The target was acetyl-CoA synthetase.

Target sequence: MWIVETDAILGVNCEEKHRFCVLFIVLMIPKGKEVILGMAKDPDFGPMLMFGLGGIYVEVLKDVAFRIAPIDKREANTMINEIRSFPLLRGVRGEEPADMQSIVDSLVKLSQLVTDFPEIIEMDINPLMVMPIGKGAVAVDCRISVEV

Starting binder sequence: SEDEARLIAGLALVYFLEQFGAPRGFRVSLAIFVSPSGDVETGEVDEEFFERYREELRERLRARR

A model of the two together, with the target as the first chain:
Amino acid sequence: MWIVETDAILGVNCEEKHRFCVLFIVLMIPKGKEVILGMAKDPDFGPMLMFGLGGIYVEVLKDVAFRIAPIDKREANTMINEIRSFPLLRGVRGEEPADMQSIVDSLVKLSQLVTDFPEIIEMDINPLMVMPIGKGAVAVDCRISVEV
Amino acid sequence: SEDEARLIAGLALVYFLEQFGAPRGFRVSLAIFVSPSGDVETGEVDEEFFERYREELRERLRARR
Repeated sequence: MWIVETDAILGVNCEEKHRFCVLFIVLMIPKGKEVILGMAKDPDFGPMLMFGLGGIYVEVLKDVAFRIAPIDKREANTMINEIRSFPLLRGVRGEEPADMQSIVDSLVKLSQLVTDFPEIIEMDINPLMVMPIGKGAVAVDCRISVEV
Repeated sequence: SEDEARLIAGLALVYFLEQFGAPRGFRVSLAIFVSPSGDVETGEVDEEFFERYREELRERLRARR
């Protein structure tokens, strides 16, 4: 079932006045499992990737995995399995498993993007909506912050 | 320069969209650019939006090799 959201976008908040930001929003959202992929530059290690489930799992429970970019598929897979809420992605109460391969692919793609664009200082995909196995994932909301 | 940052943000967004495959069947997709001075530019993400950045993106990715 598709969920339609009509979020107002006029209130974009770019607190860092020396940064150029772009926000992408999809206004029709497929139903699925919400995950968050992120990147922020670490002063010592460079691009640091982040993965977690959306909502309280990231914000309250701090159930997040980190890796230094670049990563490959093997590393992305270990990253996903590292979060404590991972069983929710396998499906509960008779649900089909989420398309974990799409999450792995998305993490590798994010890794490549931030490597190809060192000007990106911060980025998130929140949420990436993950459908059942074989059905892929859709990036619903993305923020990219650039500094040159 | 601010013009360079805007171009790079647009290129990064187009790269992101091509890699992550934002569903082409979605009728409403928006890009919002916010400059350091607070100027806001919005645009519908359609084929013209991709054409604006496509050649520069290809050149950038080729040079990276």

All structures and binding effects described here were computational predictions, and none was measured experimentally.

## Mutant 1: Phe20Ser, Ile32Val and Pro36Met

Carrying Phe20Ser, Ile32Val and Pro36Met, the binder was predicted to bind far worse than the starting design, which remained the baseline. It could not be placed reliably on the target. Previously, binder Phe20 in the first helix had packed against target Ser106, Lys109 and Ile125, strand residue Ile32 had paired with target Leu23, and loop residue Pro36 had touched target Arg19 and Phe20. Losing the aromatic ring was a plausible cause, although no mutant isolated it.

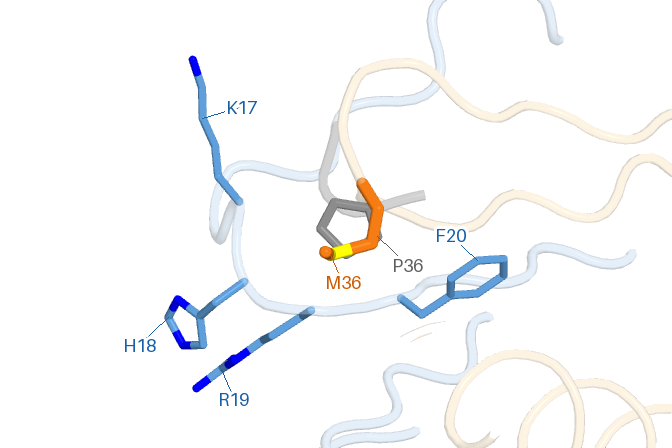
Pro36Met near target Arg19 and Phe20, with the mutant laid onto the earlier pose (old side chain gray, new orange, target residues blue). Dashes in these pictures mark polar contacts in a single prediction; some don't hold up in repeat predictions, and the text doesn't count them.

## Mutant 2: Ile8Leu

For the Ile8Leu mutant, predicted binding was essentially unchanged, and the baseline stood. In the first helix, isoleucine had touched target Glu119 and Val146, whereas leucine kept only Glu119. Binder Val34 meanwhile gained target Cys14. Either hydrophobic isomer apparently served.

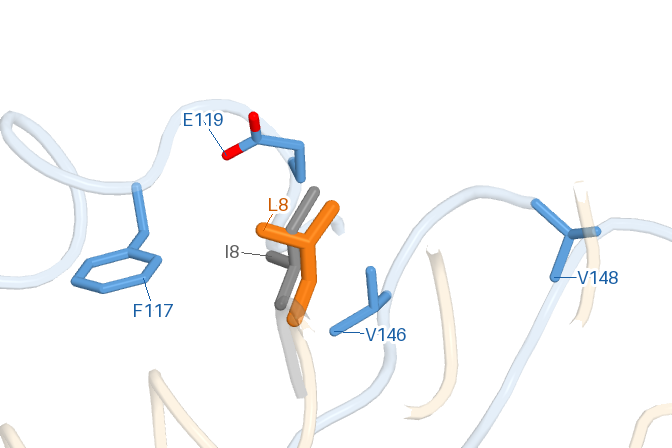
Ile8Leu near target Phe117, Glu119, Val146 and Val148.

## Mutant 3: Val28Gly, Val34Ile and Arg60Tyr

With Val28Gly, Val34Ile and Arg60Tyr, the binder was predicted to grip the target better, and it became the baseline. Ile34 kept the strand's backbone hydrogen bond to target Cys21 while shifting its packing from target Val12 to Leu23. In the second helix, Tyr60 still lay against target Phe117, but a hydrogen bond to target Glu119 replaced arginine's salt bridge, and the bond to the target Asp116 backbone disappeared. Loop residue Gly28 lost valine's backbone pairing with target Leu27. Better nonpolar packing may have outweighed these losses.

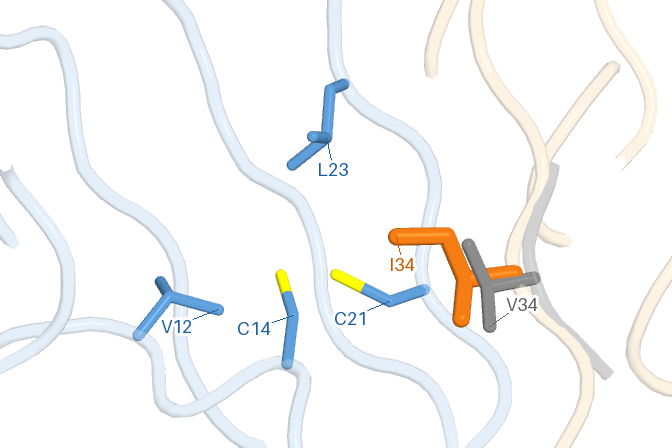
Val34Ile near target Val12, Cys14, Cys21 and Leu23.

## Mutant 4: Ala5Leu, Ala9Ile and Phe26Tyr

With Ala5Leu, Ala9Ile and Phe26Tyr installed, the model gave an equivalent binder, so none was retained. In the first helix, Leu5 reached beyond target Phe20 to Val146, Glu147 and Val148, and Ile9 added target Phe20, Cys21 and Val146 to Val22. Tyr26, at a previously disengaged loop position, touched target Phe24 and Val26 and hydrogen-bonded to the target Ala139 backbone. However, binder Ile8, Ala12 and Ile34 lost packing, suggesting that new contacts had come at the expense of old ones.

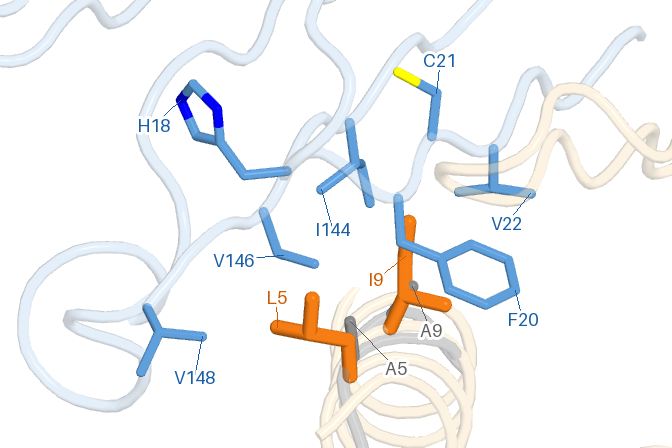
Ala9Ile and Ala5Leu near target Phe20, Val22, Val146 and Val148.

## Mutant 5: Ala5Leu, Ala12Val and Phe16Asn

Carrying Ala5Leu, Ala12Val and Phe16Asn, the binder fell far below the baseline in predicted binding, had no dependable pose and was discarded. Ala12 had fitted against target Phe117, Ile120 and Ile144, and Phe16, one helical turn later, against target Leu113, Met123, Ile125, Ala139 and Cys142. Because Leu5 had been tolerated in mutant 4, crowding by valine or a polar amide in this hydrophobic site seemed likelier causes.

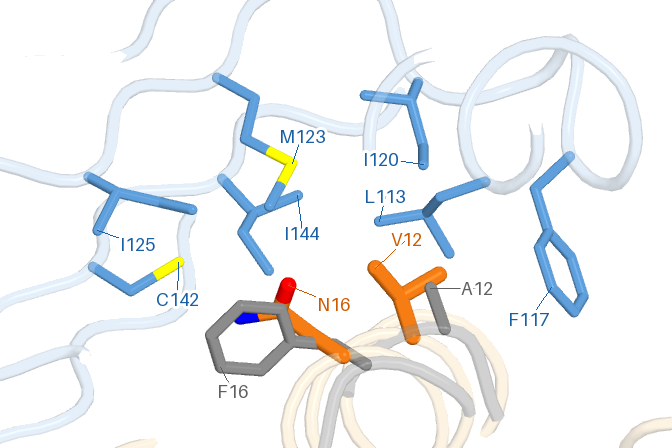
Phe16Asn and Ala12Val near target Leu113, Phe117, Ile120 and Met123.

## Mutant 6: Phe26Gln, Phe33Val and Leu61Phe

For the Phe26Gln, Phe33Val and Leu61Phe mutant, predicted binding weakened, and the baseline stayed. Strand residue Phe33 had covered target Phe20 and Val22, but valine reached only Phe20. Gln26 merely grazed the target, while Phe61 in the second helix added target Phe117 to Asp116. Binder Ala9 also lost target Val22, so poorer coverage of the target's strand may have contributed.

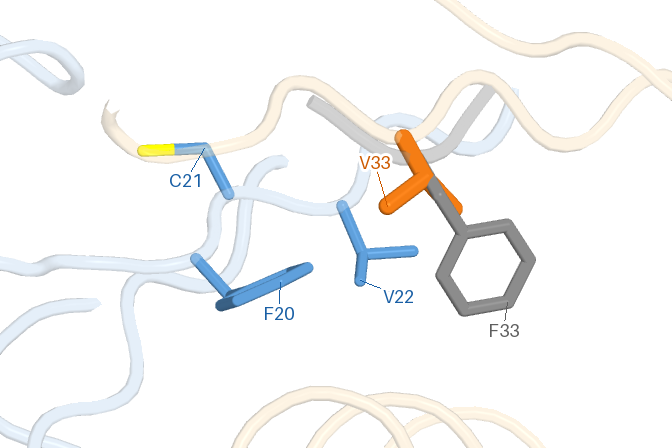
Phe33Val near target Phe20, Cys21 and Val22.

## Mutant 7: Ala12Leu

With Ala12Leu, the modelled grip on the target was worse, and alanine was kept. Leucine retained target Phe117 and Ile120 but lost Ile144. Earlier in the helix, binder Glu2 and Arg6 left target Phe20 while Ile8 and Ala9 met it. This rearrangement suggested that a small residue was needed to seat the helix.

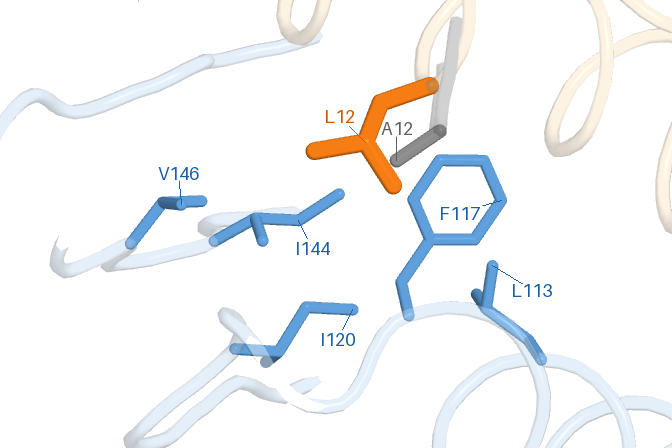
Ala12Leu near target Phe117, Ile120 and Ile144.

## Mutant 8: Ala9Phe

With Ala9Phe installed, the design was a predicted inferior binder and was set aside. Alanine had touched only target Val22, whereas the ring also reached target Phe20, Cys21, Ile144 and Val146. Yet binder Ala12 lost target Ile144, and binder Leu13 and Ser29 lost target Phe24. The ring probably acted as a wedge, gaining local contact while lifting other residues away.

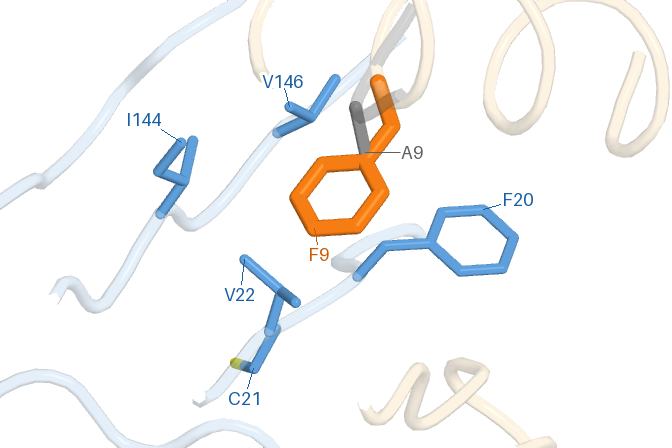
Ala9Phe near target Phe20, Val22, Ile144 and Val146.

## Mutant 9: Ala5Met, Gln19Leu and Glu56Arg

Carrying Ala5Met, Gln19Leu and Glu56Arg, the binder was predicted to bind better and replaced the baseline. Met5 added target Val148 to Phe20. Farther along the helix, Leu19 preserved the backbone hydrogen bond to target Lys109 and gained target Leu113, while binder Tyr15 acquired a hydrogen bond to target Gln112. Position 56 in the second helix made no lasting contact before or after. Extending the helix's hydrophobic face was a reasonable explanation, though no substitution could be credited alone.

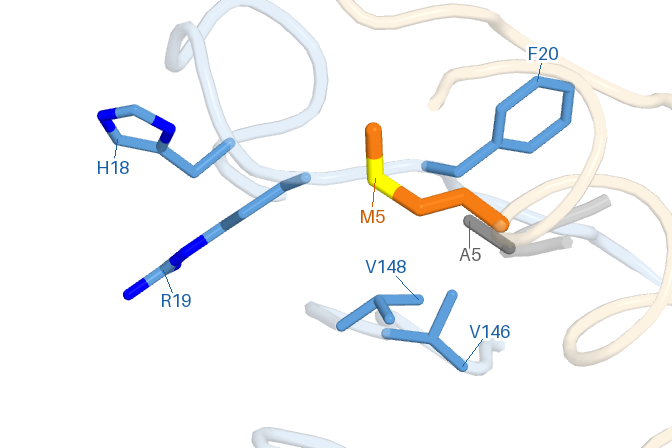
Ala5Met near target Phe20, Val146 and Val148.

## Mutant 10: Ala9Lys and Leu30Val

For the Ala9Lys and Leu30Val mutant, the computed interface bound worse, and neither substitution was kept. Lys9 left target Val22 for His18, Phe20 and Val146, and hydrogen-bonded to the target Lys17 backbone. In the strand, Val30 paired with target Leu23 instead of Ile25 and lost target Leu27. Either the charge near a nonpolar surface or the shifted pairing could have been responsible.

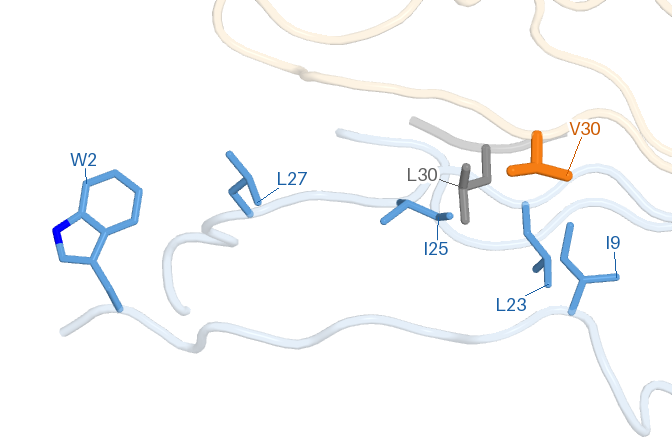
Leu30Val near target Leu23, Ile25 and Leu27.

## Mutant 11: Ala9Asp

With Ala9Asp, the predicted grip was far worse, and the baseline held. Aspartate touched target Phe20 instead of Val22, and binder Ala12 lost target Ile120 and Ile144. Shielding a short carboxylate from water among hydrophobic residues is costly, which probably explained why this substitution was so poorly tolerated.

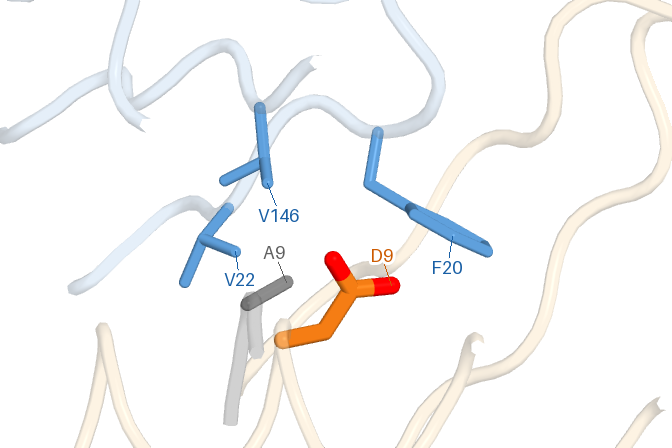
Ala9Asp near target Phe20, Val22 and Val146.

## Mutant 12: Glu2Asp, Val45Ala and Arg64Thr

With Glu2Asp, Val45Ala and Arg64Thr installed, the prediction was an inferior binder, which was not retained. Position 2 still only brushed target Phe20, and loop position 45 still touched target Phe24. The clearest change lay in the second helix, where Arg64 had packed against target Pro118 and formed a salt bridge with target Glu119. Short, neutral threonine did neither, plausibly accounting for the decline.

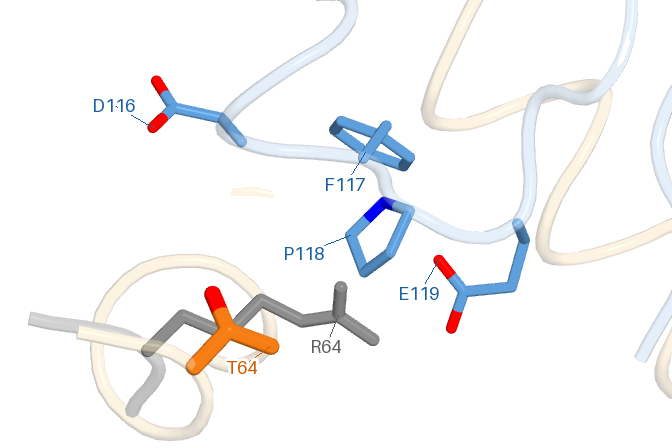
Arg64Thr near target Asp116, Pro118 and Glu119.

## Mutant 13: Ala22Ile and Gly43Tyr

Carrying Ala22Ile and Gly43Tyr, the binder surpassed the baseline in predicted binding and took its place. Loop residue Ala22 had made no persistent contact, but isoleucine reached target Phe24, a suitable partner for a nonpolar side chain. Binder Ser29 also gained target Val26. Position 43 in the second strand remained disengaged, although an indirect contribution could not be excluded.

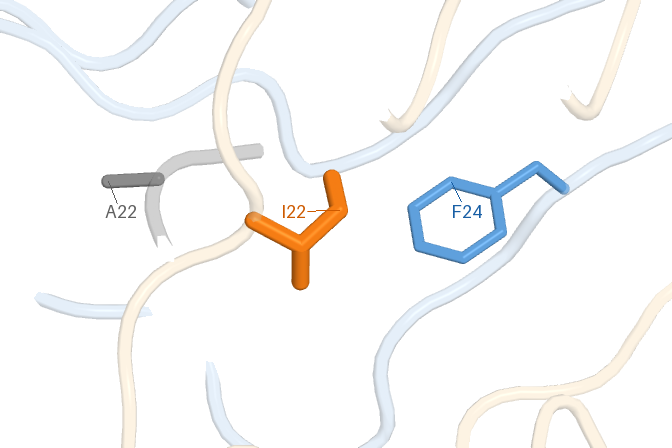
Ala22Ile beside target Phe24.

## Mutant 14: Ala12Glu, Phe16His and Val45Thr

For the Ala12Glu, Phe16His and Val45Thr mutant, predicted binding was far worse, no trustworthy pose emerged, and the baseline remained. All three substitutions put polar groups where nonpolar ones had packed: Ala12 against target Phe117, Ile120 and Ile144, Phe16 in the adjoining hydrophobic site, and Val45 against target Phe24. These surfaces probably offered little compensation for stripping water from such groups.

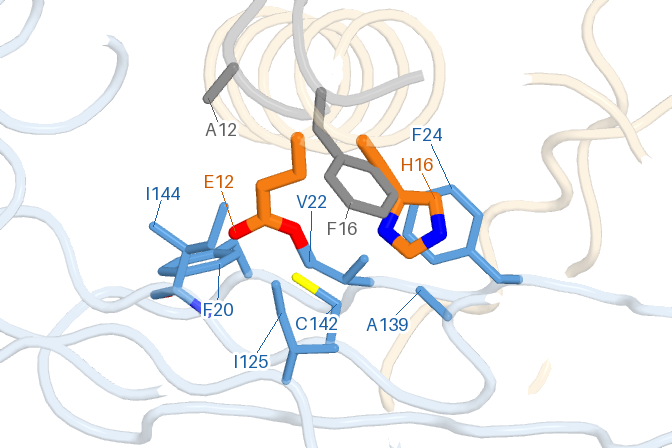
Phe16His and Ala12Glu near target Phe24, Ile125, Cys142 and Ile144.

## Mutant 15: Arg27Asp

With Arg27Asp, the modelled grip was about the same, and arginine stayed. In this loop, arginine had only skimmed target Leu27, whereas aspartate touched target Met28. Neither formed a salt bridge with the target, consistent with charge mattering little here.

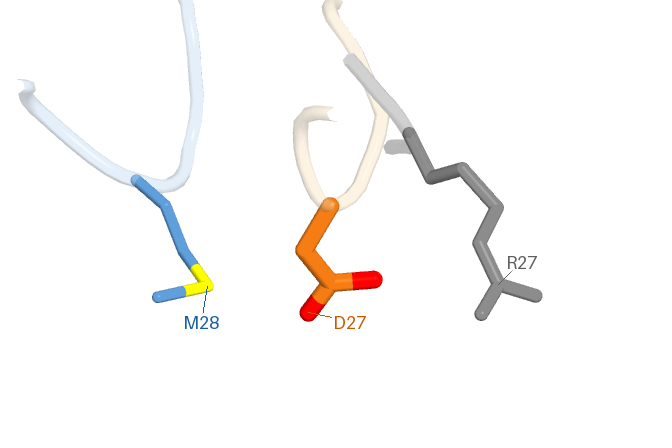
Arg27Asp beside target Met28.

## Mutant 16: Met5Asp, Tyr15Ser and Ile34Asn

With Met5Asp, Tyr15Ser and Ile34Asn installed, the binder was predicted to be greatly inferior and was discarded. Tyr15 had hydrogen-bonded to target Gln112 and Asp116 and packed against target Leu113, Asp116 and Phe117, but serine kept only Phe117. Asn34 lost the backbone pairing with target Cys21, and Asp5 placed a charge against target Phe20 and Val148. The whole pose shifted, perhaps because helix and strand had been loosened together.

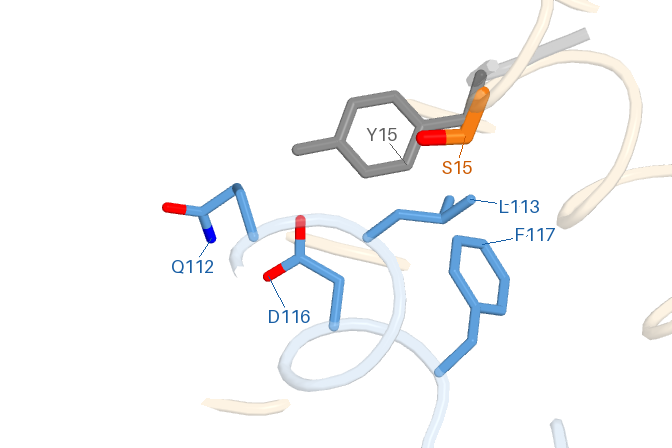
Tyr15Ser near target Gln112, Leu113, Asp116 and Phe117.

## Mutant 17: Phe16Tyr

Carrying Phe16Tyr, the binder was expected to bind worse than the baseline, so phenylalanine was kept. The ring still met target Leu113, Met123, Ile125 and Cys142 but lost Ala139, and binder Ile22 left target Phe24. The added hydroxyl found no hydrogen-bond partner on the target, suggesting that this site disfavored even modest polarity or extra length.

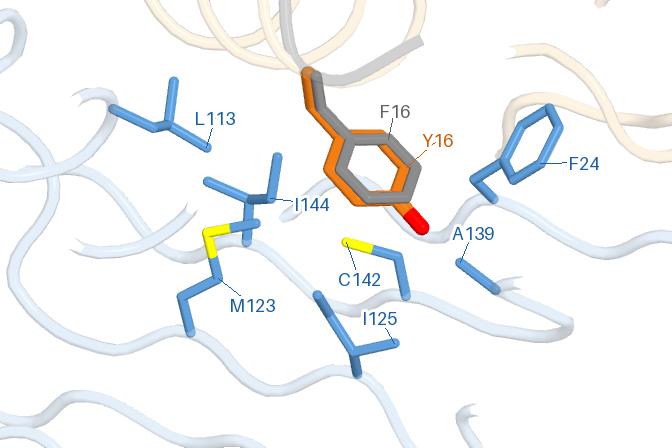
Phe16Tyr near target Leu113, Met123, Ile125, Ala139 and Cys142.

## Mutant 18: Arg24Pro

For the Arg24Pro mutant, predicted binding improved, and it became the baseline. Neither residue at this loop position held a steady contact, so no direct interaction explained the result. Elsewhere, binder Glu2, Glu4 and Arg27 gained target Phe20, Val148 and Val26, respectively. Proline restricts backbone rotation and may have steadied the loop in a favorable shape.

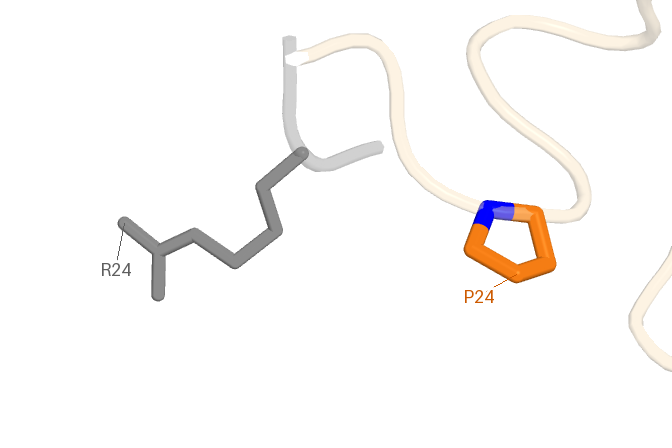
Arg24Pro, with the old binder laid onto the new pose and no target residue close enough to be drawn.

## Mutant 19: Phe16Met, Ile32Tyr and Leu61Val

With Phe16Met, Ile32Tyr and Leu61Val, the predicted grip was worse, and the baseline stood. Met16 retained target Leu113 and Cys142 but lost Phe24, Met123, Ile125 and Ala139. Tyr32 kept its backbone pairing and added packing against target Leu23 and Ile25, while Val61 lost an already marginal contact. Binder Leu19 also lost its hydrogen bond to target Lys109. Flexible methionine probably filled its site less well than the ring had.

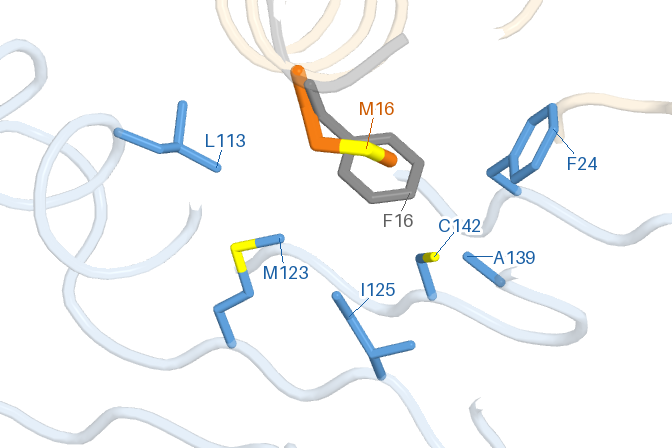
Phe16Met near target Phe24, Leu113, Met123, Ile125 and Cys142.

## The final design and the target's preferences

The best design was mutant 18, which combined Ala5Met, Gln19Leu, Ala22Ile, Arg24Pro, Val28Gly, Val34Ile, Gly43Tyr, Glu56Arg and Arg60Tyr. It was predicted to bind far better than the starting design, with a confidently modelled interface.

Final binder sequence: SEDEMRLIAGLALVYFLELFGIPPGFRGSLAIFISPSGDVETYEVDEEFFERYRERLREYLRARR

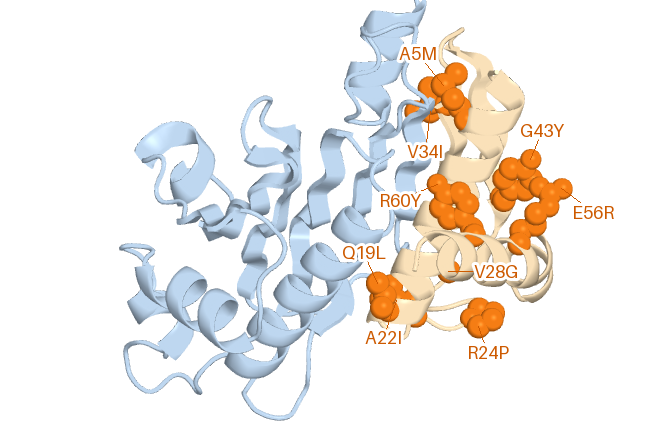
The final complex, with the target pale blue, the binder pale orange and side chains that differ from the start as orange spheres.

The predictions favored a largely hydrophobic first helix, with phenylalanine at binder position 16 and small alanines at 9 and 12. Single substitutions supported these preferences, although Ile9 was tolerated in one combination. Evidence from combined substitutions favored keeping binder Tyr15 against target Gln112 and Asp116 and binder Phe20 against target Ile125, and adding larger nonpolar residues at 5, 19 and 22.

Beside this helix, the favored designs paired the backbones of binder Leu30, Ile32 and Ile34 with target Ile25, Leu23 and Cys21, while binder Phe33 covered target Phe20 and Val22. Binder Tyr60 and Arg64 supplied polar partners for target Glu119, and proline suited loop position 24. The predictions argued against charged or polar groups at positions 9, 12 and 16, disrupted strand pairing, and bulky side chains that gained contacts by displacing their neighbors.